# Side-chain requirements for a minibinder against a TfoX/Sxy family protein

A surface that mixes long, positively charged side chains with methionines and aromatic rings asks two things of a binder: partners for its charges and backbone, and a close fit to its nonpolar patches. The TfoX/Sxy family protein from Planctomycetia presented such a site to a helical minibinder of 93 residues. All structures and binding outcomes described here were computed, not measured.

Target sequence: MASPFVKYLLDMLSDLGDVRSRAMFGGYGIYHEGVMIGLIASGVFYLKVDDENRAAFEAEGSKPFTYRRKGKTKAVAMSYWEVPVDVLENREDLYQWARDAHAAAVRSKSKNRKRK

Starting binder: MSREEIEREIEFLEQELSETESAIDVYEEYMKGQVREAKGITREISEEELFDFVEENRNDDPQLFKNFLEYLRALRRARYLRKILRELRARLQ

Predicted starting complex, target first:
């Protein structure tokens, strides 16, 4: 049932080991070692970003995933940024960017120590 | 169920729970960020404040309501997984 794009991404990321996808908000969340490292929305792949890896995305002109409520002018940016096409098409680059996103996701989890 | 089977099931469910908790964090970033932006505040948003916001905007933003239902399902799933894990761990005593 996964889209061809999801199948492509899981294959490209396979060198990480333990990469899984799950449906989320009409797209997919991408998980490595129990944490979400990225998401797919409207056929675009985004990776987790924090202060440590943001510069790489900015250097490529990537933008965060944003959402705007109907009828509103302001958009809310998420901490997930679009992966550049050149990175998405290069297995070695994608591996490194995903490793950095995993580190960002782990740091974020440490700050959000909530249990429900 | 043998001890080894119980231990394997615990490991599987712990990964399921971890992924569910990670998804909940993302849902909260997305949804509570909408509340903060709309109200111009930076403090933490309670579940009740989120619910009230979703209800206030239900007719104008039906996608927000659908996303909220998905968030509630994830919260319920995490609670269920925690319950099952407690029961399985108790069987290993």
């Amino acid at each position: 049932m996964a889209s061809p794009f999801v199948k492509y991404l899981l294959d490209m990321l396979s060198d990480l080991g333990d990469v899984r996808s799950r449906a989320m908000f009409g797209g997919y969340g991408i998980y490595h070692e129990g944490v979400m490292i990225g998401l797919i929305a409207s056929g675009v792949f985004y990776l987790k970003v924090d202060d440590e890896n943001r510069a790489a995305f900015e250097a490529e002109g990537s933008k965060p995933f944003t959402y705007r409520r109907k009828g509103k002018t302001k958009a809310v940016a998420m901490s997930y940024w679009e992966v550049p096409v050149d990175v998405l098409e290069n297995r070695e680059d994608l591996y490194q960017w995903a490793r950095d996103a995993h580190a960002a996701a782990v740091r974020s989890k440490s700050k959000n120590r909530k249990r429900k | 169920m043998s001890r080894e089977e119980i231990e394997r099931e615990i490991e599987f469910l712990e990964q399921e729970l971890s992924e569910t908790e990670s998804a909940i964090d993302v849902y909260e970033e997305y949804m509570k960020g909408q509340v903060r932006e709309a109200k111009g505040i930076t403090r933490e948003i309670s579940e009740e404040e989120l619910f009230d916001f979703v209800e206030e905007n239900r007719n104008d933003d039906p996608q927000l309501f659908k996303n909220f239902l998905e968030y509630l399902r994830a919260l319920r799933r995490a609670r269920y997984l925690r319950k099952i894990l407690r029961e399985l761990r108790a069987r290993l005593q």

Each variant was compared with the reference, the best design up to that point. Replaced residues always belong to the binder.

## 1. Positions 22 and 61

Glutamate was put in place of both Ser22 and Asp61. Ser22, in the first helix, had touched target Val35 and hydrogen-bonded to the Met36 backbone; Asp61, in a loop, had bonded to target Tyr67. The prediction was far worse binding.

The glutamates formed salt bridges with target Lys109 and Arg69, respectively, but the Met36 bond vanished, as did binder Glu29's hold on target Met78 and Ser79. A longer side chain at 22 may have displaced the helix.

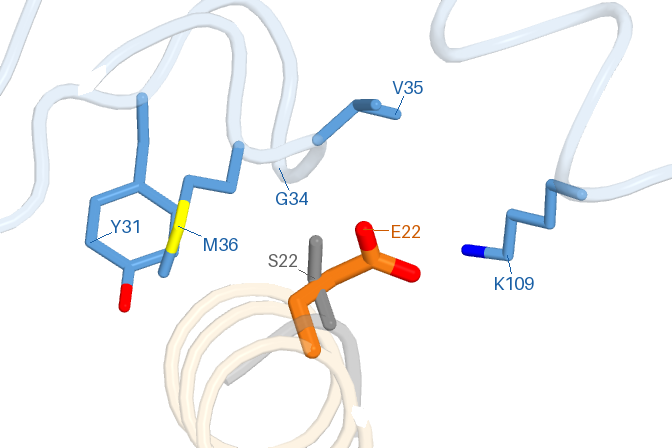
Glutamate (orange) in place of Ser22 (gray), with target Val35, Met36 and Lys109 (blue). Throughout, dashed lines are the polar contacts of just the one model drawn; only those that persist from model to model count as bonds in the text.

## 2. Positions 19 and 29

This variant had lysine in place of Glu19 and proline in place of Glu29, both in the first helix. Glu19 had paired with target Arg20 and Arg22, while Glu29 had engaged target Met78 and Ser79. The modelled interaction was greatly weakened.

No reliable binding arrangement emerged. Lysine could repel the arginines and proline could disrupt the helix, so either might have been responsible.

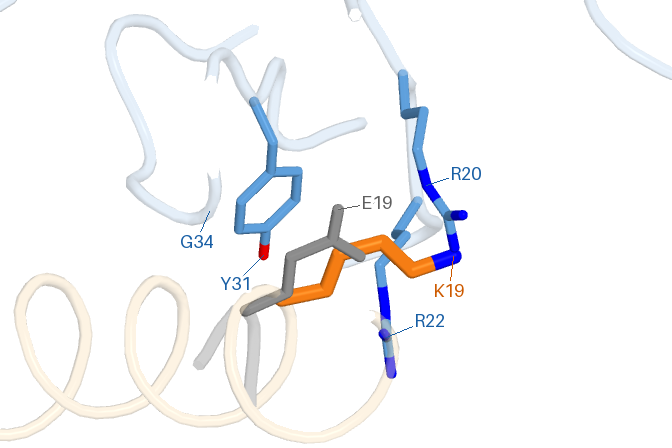
Lysine in place of Glu19, overlaid on the earlier pose, with target Arg20, Arg22 and Tyr31.

## 3. Position 15

Glutamate was tried in place of Gln15, a first-helix residue hydrogen-bonded to target Asp18. With this replacement, predicted recognition continued essentially unaltered.

The bond gave way to two neighbouring negative charges, suggesting that this contact mattered little.

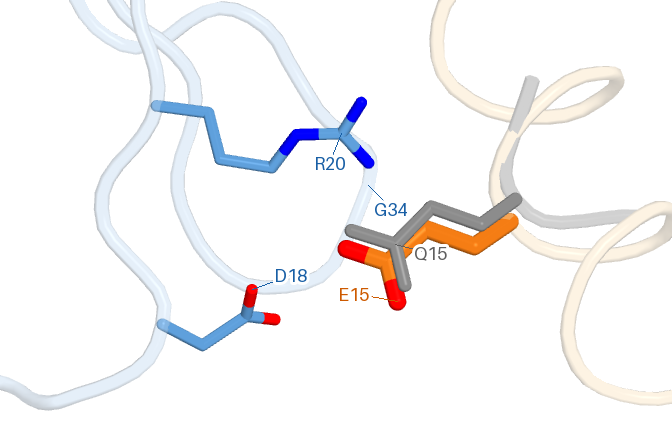
Glutamate in place of Gln15, with target Asp18 and Arg20.

## 4. Positions 29 and 70

Methionine in place of Glu29 accompanied alanine in place of Glu70. Glu29 had bonded to target Ser79, and Glu70, in the third helix, to the backbone of target Phe25. The computed verdict was much poorer binding.

The binder could not be placed with confidence. Both replacements removed hydrogen-bonding carboxylates, and their effects could not be separated.

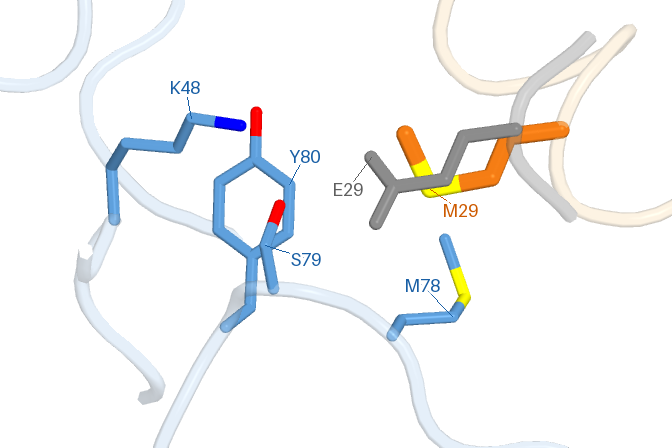
Methionine in place of Glu29, with target Lys48, Met78 and Ser79.

## 5. Position 61

Glutamate in place of Asp61, the loop partner of target Tyr67, was now tested alone. In this variant the predicted interaction was strengthened, and it became the reference.

Glu61 formed a salt bridge with target Arg69 and bonded to the Lys70 backbone, probably because the extra methylene extended its reach. This pointed to Glu22 as the liability in variant 1.

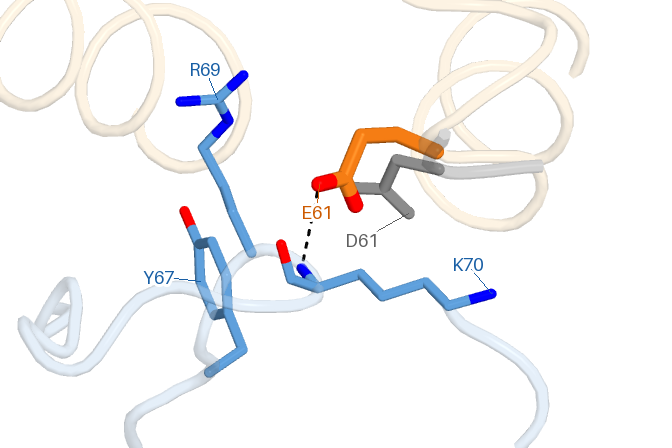
Glutamate in place of Asp61, with target Tyr67, Arg69 and Lys70.

## 6. Positions 26, 37 and 61

The variant combined threonine in place of Val26, aspartate in place of Glu37 and asparagine in place of Glu61. In the first helix, Val26 had nestled among target Met24, Phe25, Met36 and Tyr80, and Glu37 against target Val76; Glu61 had held target Arg69 and Lys70. Modelled recognition deteriorated sharply.

Thr26 bonded to target Tyr80 but left Phe25, and Asp37 paired with target Arg69. Asn61, shorter and neutral, kept no stable contact, a plausible though unisolated cause.

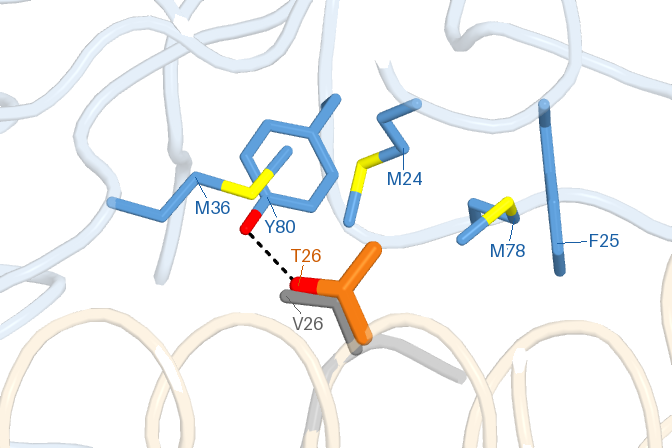
Threonine in place of Val26, with target Met24, Phe25, Met36 and Tyr80.

## 7. Position 60

Glutamate was introduced in place of Asp60, a second-helix residue that only grazed target Lys70. The prediction was no appreciable difference.

The longer side chain remained equally marginal, apparently too peripheral to matter.

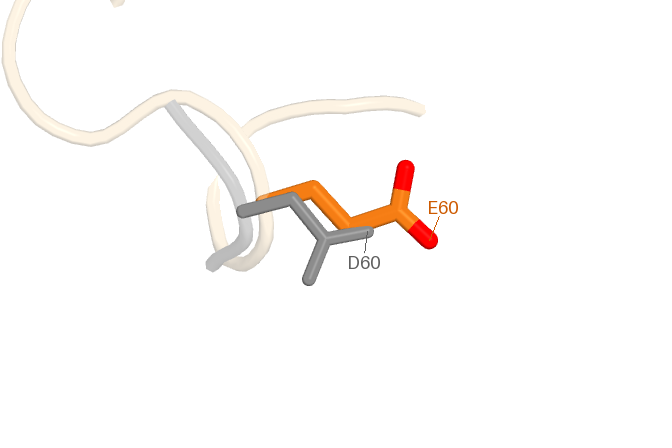
Glutamate in place of Asp60, with no target residue near enough to be drawn.

## 8. Positions 15 and 19

Leucine in place of Gln15 was paired with isoleucine in place of Glu19. The old residues had made a hydrogen bond to target Asp18 and salt bridges to target Arg20 and Arg22, respectively. The computed interaction was strengthened, and both replacements entered the reference.

Leu15 lay against target Arg20, and Ile19 against target Arg22, Tyr31 and Gly34. Arginine has a hydrocarbon stem, and covering it may have been worth more than exposed salt bridges. Neither replacement was tested alone.

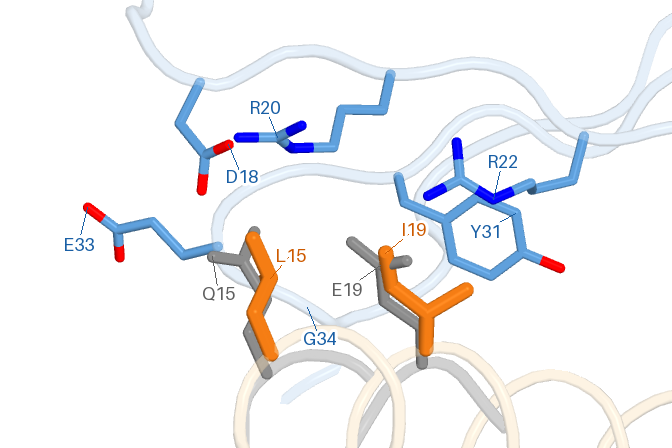
Leucine in place of Gln15 and isoleucine in place of Glu19, with target Arg20, Arg22 and Tyr31.

## 9. Positions 22 and 29

Phenylalanine was placed at Ser22 and tyrosine at Glu29. The serine had bonded to the backbone of target Met36, and the glutamate to target Ser79, with a salt bridge to Lys48. With both replacements, predicted recognition deteriorated severely.

No dependable complex was obtained. The rings may have been too bulky, and neither could reproduce the original polar contacts in full.

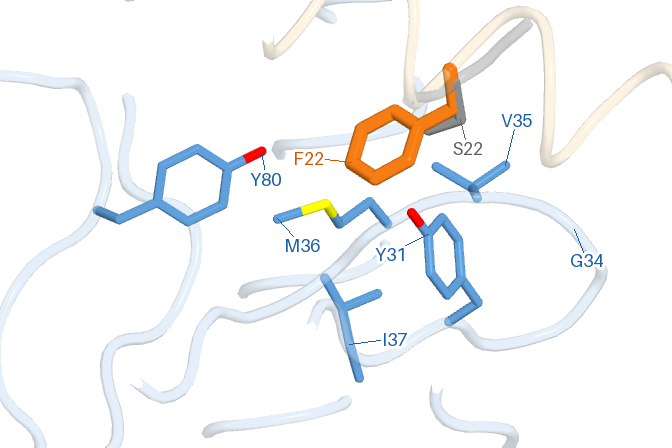
Phenylalanine in place of Ser22, overlaid on the earlier pose, with target Tyr31, Val35 and Met36.

## 10. Positions 26, 34 and 52

This variant carried threonine in place of Val26, leucine in place of Gln34 and alanine in place of Asp52. Val26 had occupied the target's methionine and aromatic patch, Gln34 in the same helix had brushed target Tyr67 and Arg69, and Asp52 in the second helix had no lasting contact. The model favored this combination, which became the reference.

Thr26 retained valine's packing and bonded to target Tyr80, Leu34 settled against target Tyr67, and Ala52 stayed clear of the interface. The new contacts could explain the gain, although credit could not be apportioned.

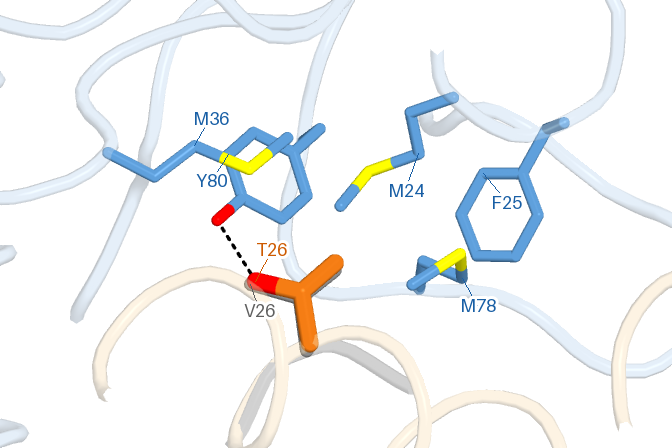
Threonine in place of Val26, with target Met24, Phe25, Met36 and Tyr80.

## 11. Positions 30 and 61

Leucine in place of Tyr30 came with alanine in place of Glu61. Tyr30, in the first helix, had packed against target Phe25, Tyr67 and Met78, while Glu61 had engaged target Arg69 and Lys70. The predicted interaction was weakened.

Leu30 kept the same neighbours but lost a backbone hydrogen bond to target Tyr67, and Ala61 lost contact. The latter echoed variant 6, although the smaller residue at 30 may also have contributed.

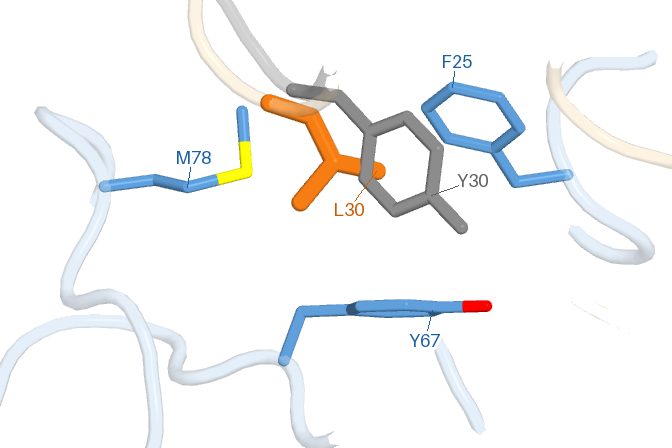
Leucine in place of Tyr30, with target Phe25, Tyr67 and Met78.

## 12. Position 37

Aspartate was tried in place of Glu37, which had paired with target Arg69 and touched Lys74 and Val76. Modelled recognition continued much as before.

Asp37 bridged both target Arg69 and Lys74, whose flexibility probably accommodated either acid. This cast further suspicion on Asn61 in variant 6.

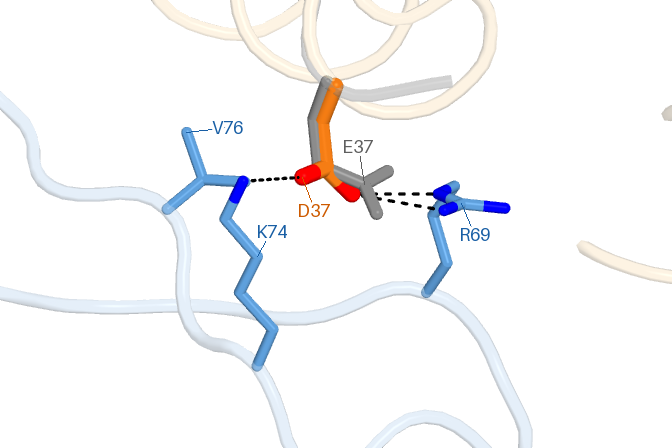
Aspartate in place of Glu37, with target Arg69, Lys74 and Val76.

## 13. Position 29

Isoleucine was put in place of Glu29, the partner of target Lys48, Met78 and Ser79. The computed result was far worse binding.

Ile29 barely reached target Tyr67 and Met78, and the hydrogen bonds from binder Thr26 and Glu70 also disappeared. The carboxylate appeared to anchor the helix, consistent with the losses in every other variant that removed it.

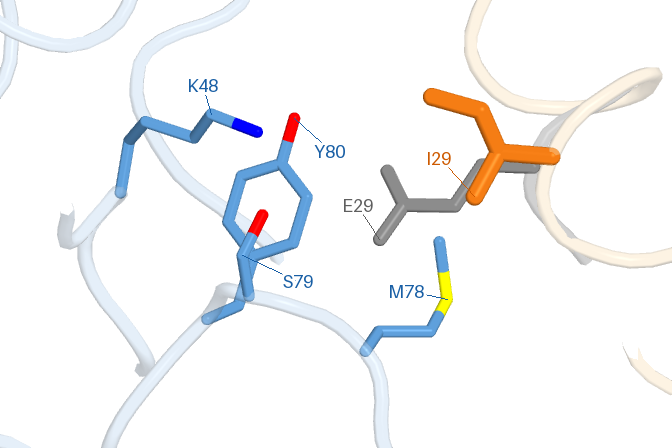
Isoleucine in place of Glu29, with target Lys48, Met78 and Ser79.

## 14. Position 30

This variant had tryptophan in place of Tyr30, which lay among target Phe25, Tyr67 and Met78. The predicted interaction was preserved.

Trp30 reproduced these contacts and the backbone hydrogen bond, suggesting room for either aromatic side chain.

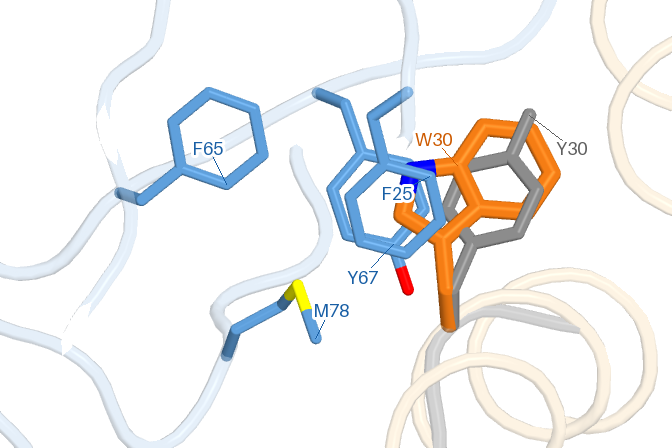
Tryptophan in place of Tyr30, with target Phe25, Tyr67 and Met78.

## 15. Positions 26, 38 and 44

The replacements were tyrosine in place of Thr26, glutamate in place of Ala38 and glutamine in place of Glu44. Thr26 had bonded to target Tyr80, Ala38 in the same helix had touched target Arg69, and loop residue Glu44 had skimmed target Arg115. Computed recognition deteriorated.

Tyr26 reached target Leu39, Met78 and Tyr67, Glu38 paired with target Arg69 and Lys72, and Gln44 remained marginal. However, binder Tyr30 lost target Phe25, and Leu34 lost target Tyr67. The large ring at 26 may have crowded its neighbours.

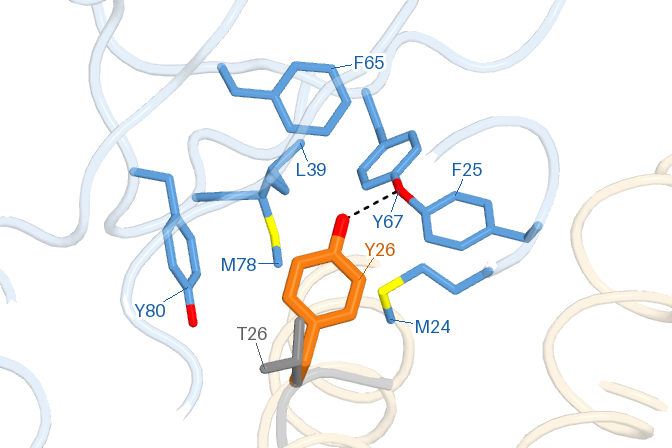
Tyrosine in place of Thr26, with target Met24, Leu39, Tyr67, Met78 and Tyr80.

## 16. Positions 16 and 67

Aspartate in place of Glu16 accompanied serine in place of Asn67. Glu16, in the first helix, had paired with target Arg22; Asn67, in the third, had touched target Phe25. The prediction was essentially no change.

Asp16 lost the salt bridge while Ser67 kept its contact, suggesting that the bridge was dispensable.

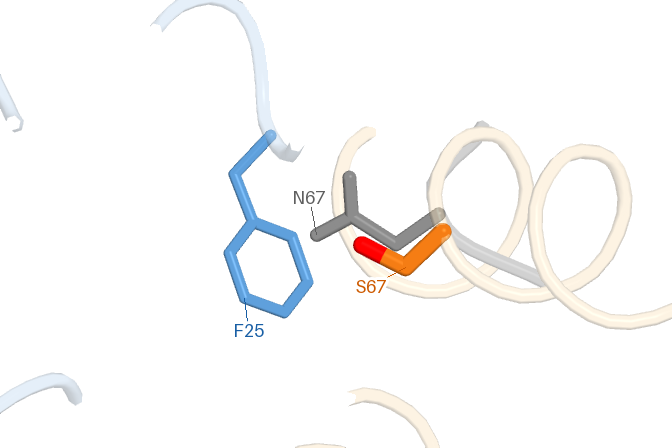
Serine in place of Asn67, with target Phe25.

## What the target asks of a binder

The best design was variant 10, confidently modelled and predicted to bind far better than the start. It carried Leu15, Ile19, Thr26, Leu34, Ala52 and Glu61.

Final binder: MSREEIEREIEFLELELSITESAIDTYEEYMKGLVREAKGITREISEEELFAFVEENRNDEPQLFKNFLEYLRALRRARYLRKILRELRARLQ

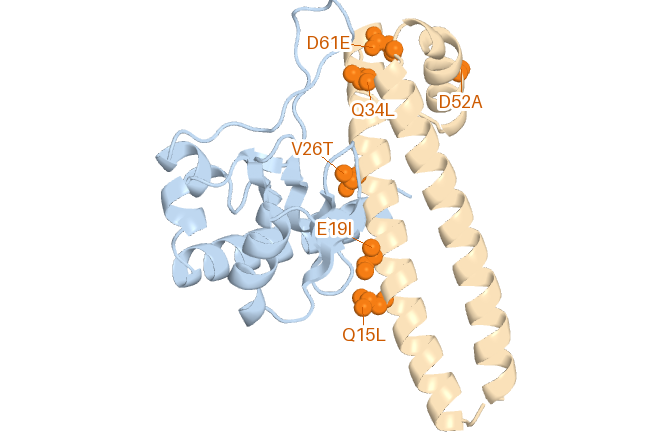
The final complex, with the target pale blue, the binder pale orange and side chains differing from the start as orange spheres.

The predictions favored an interface carried by the first helix and held by two glutamates: one at 29, facing target Lys48 and Ser79, and one at 61, reaching target Arg69 and Lys70. They also favored serine at 22, a compact branched residue at 26 and an aromatic ring at 30. Aliphatic residues at 15, 19 and 34 suited the target's arginine stems and tyrosines, though that evidence came from combined replacements. Position 37 accepted either acid.

The clearest change to avoid was loss of the carboxylate at 29. Larger side chains at 22 or 26, and short neutral ones at 61, also accompanied weaker predicted binding, and added salt bridges did not guarantee a gain.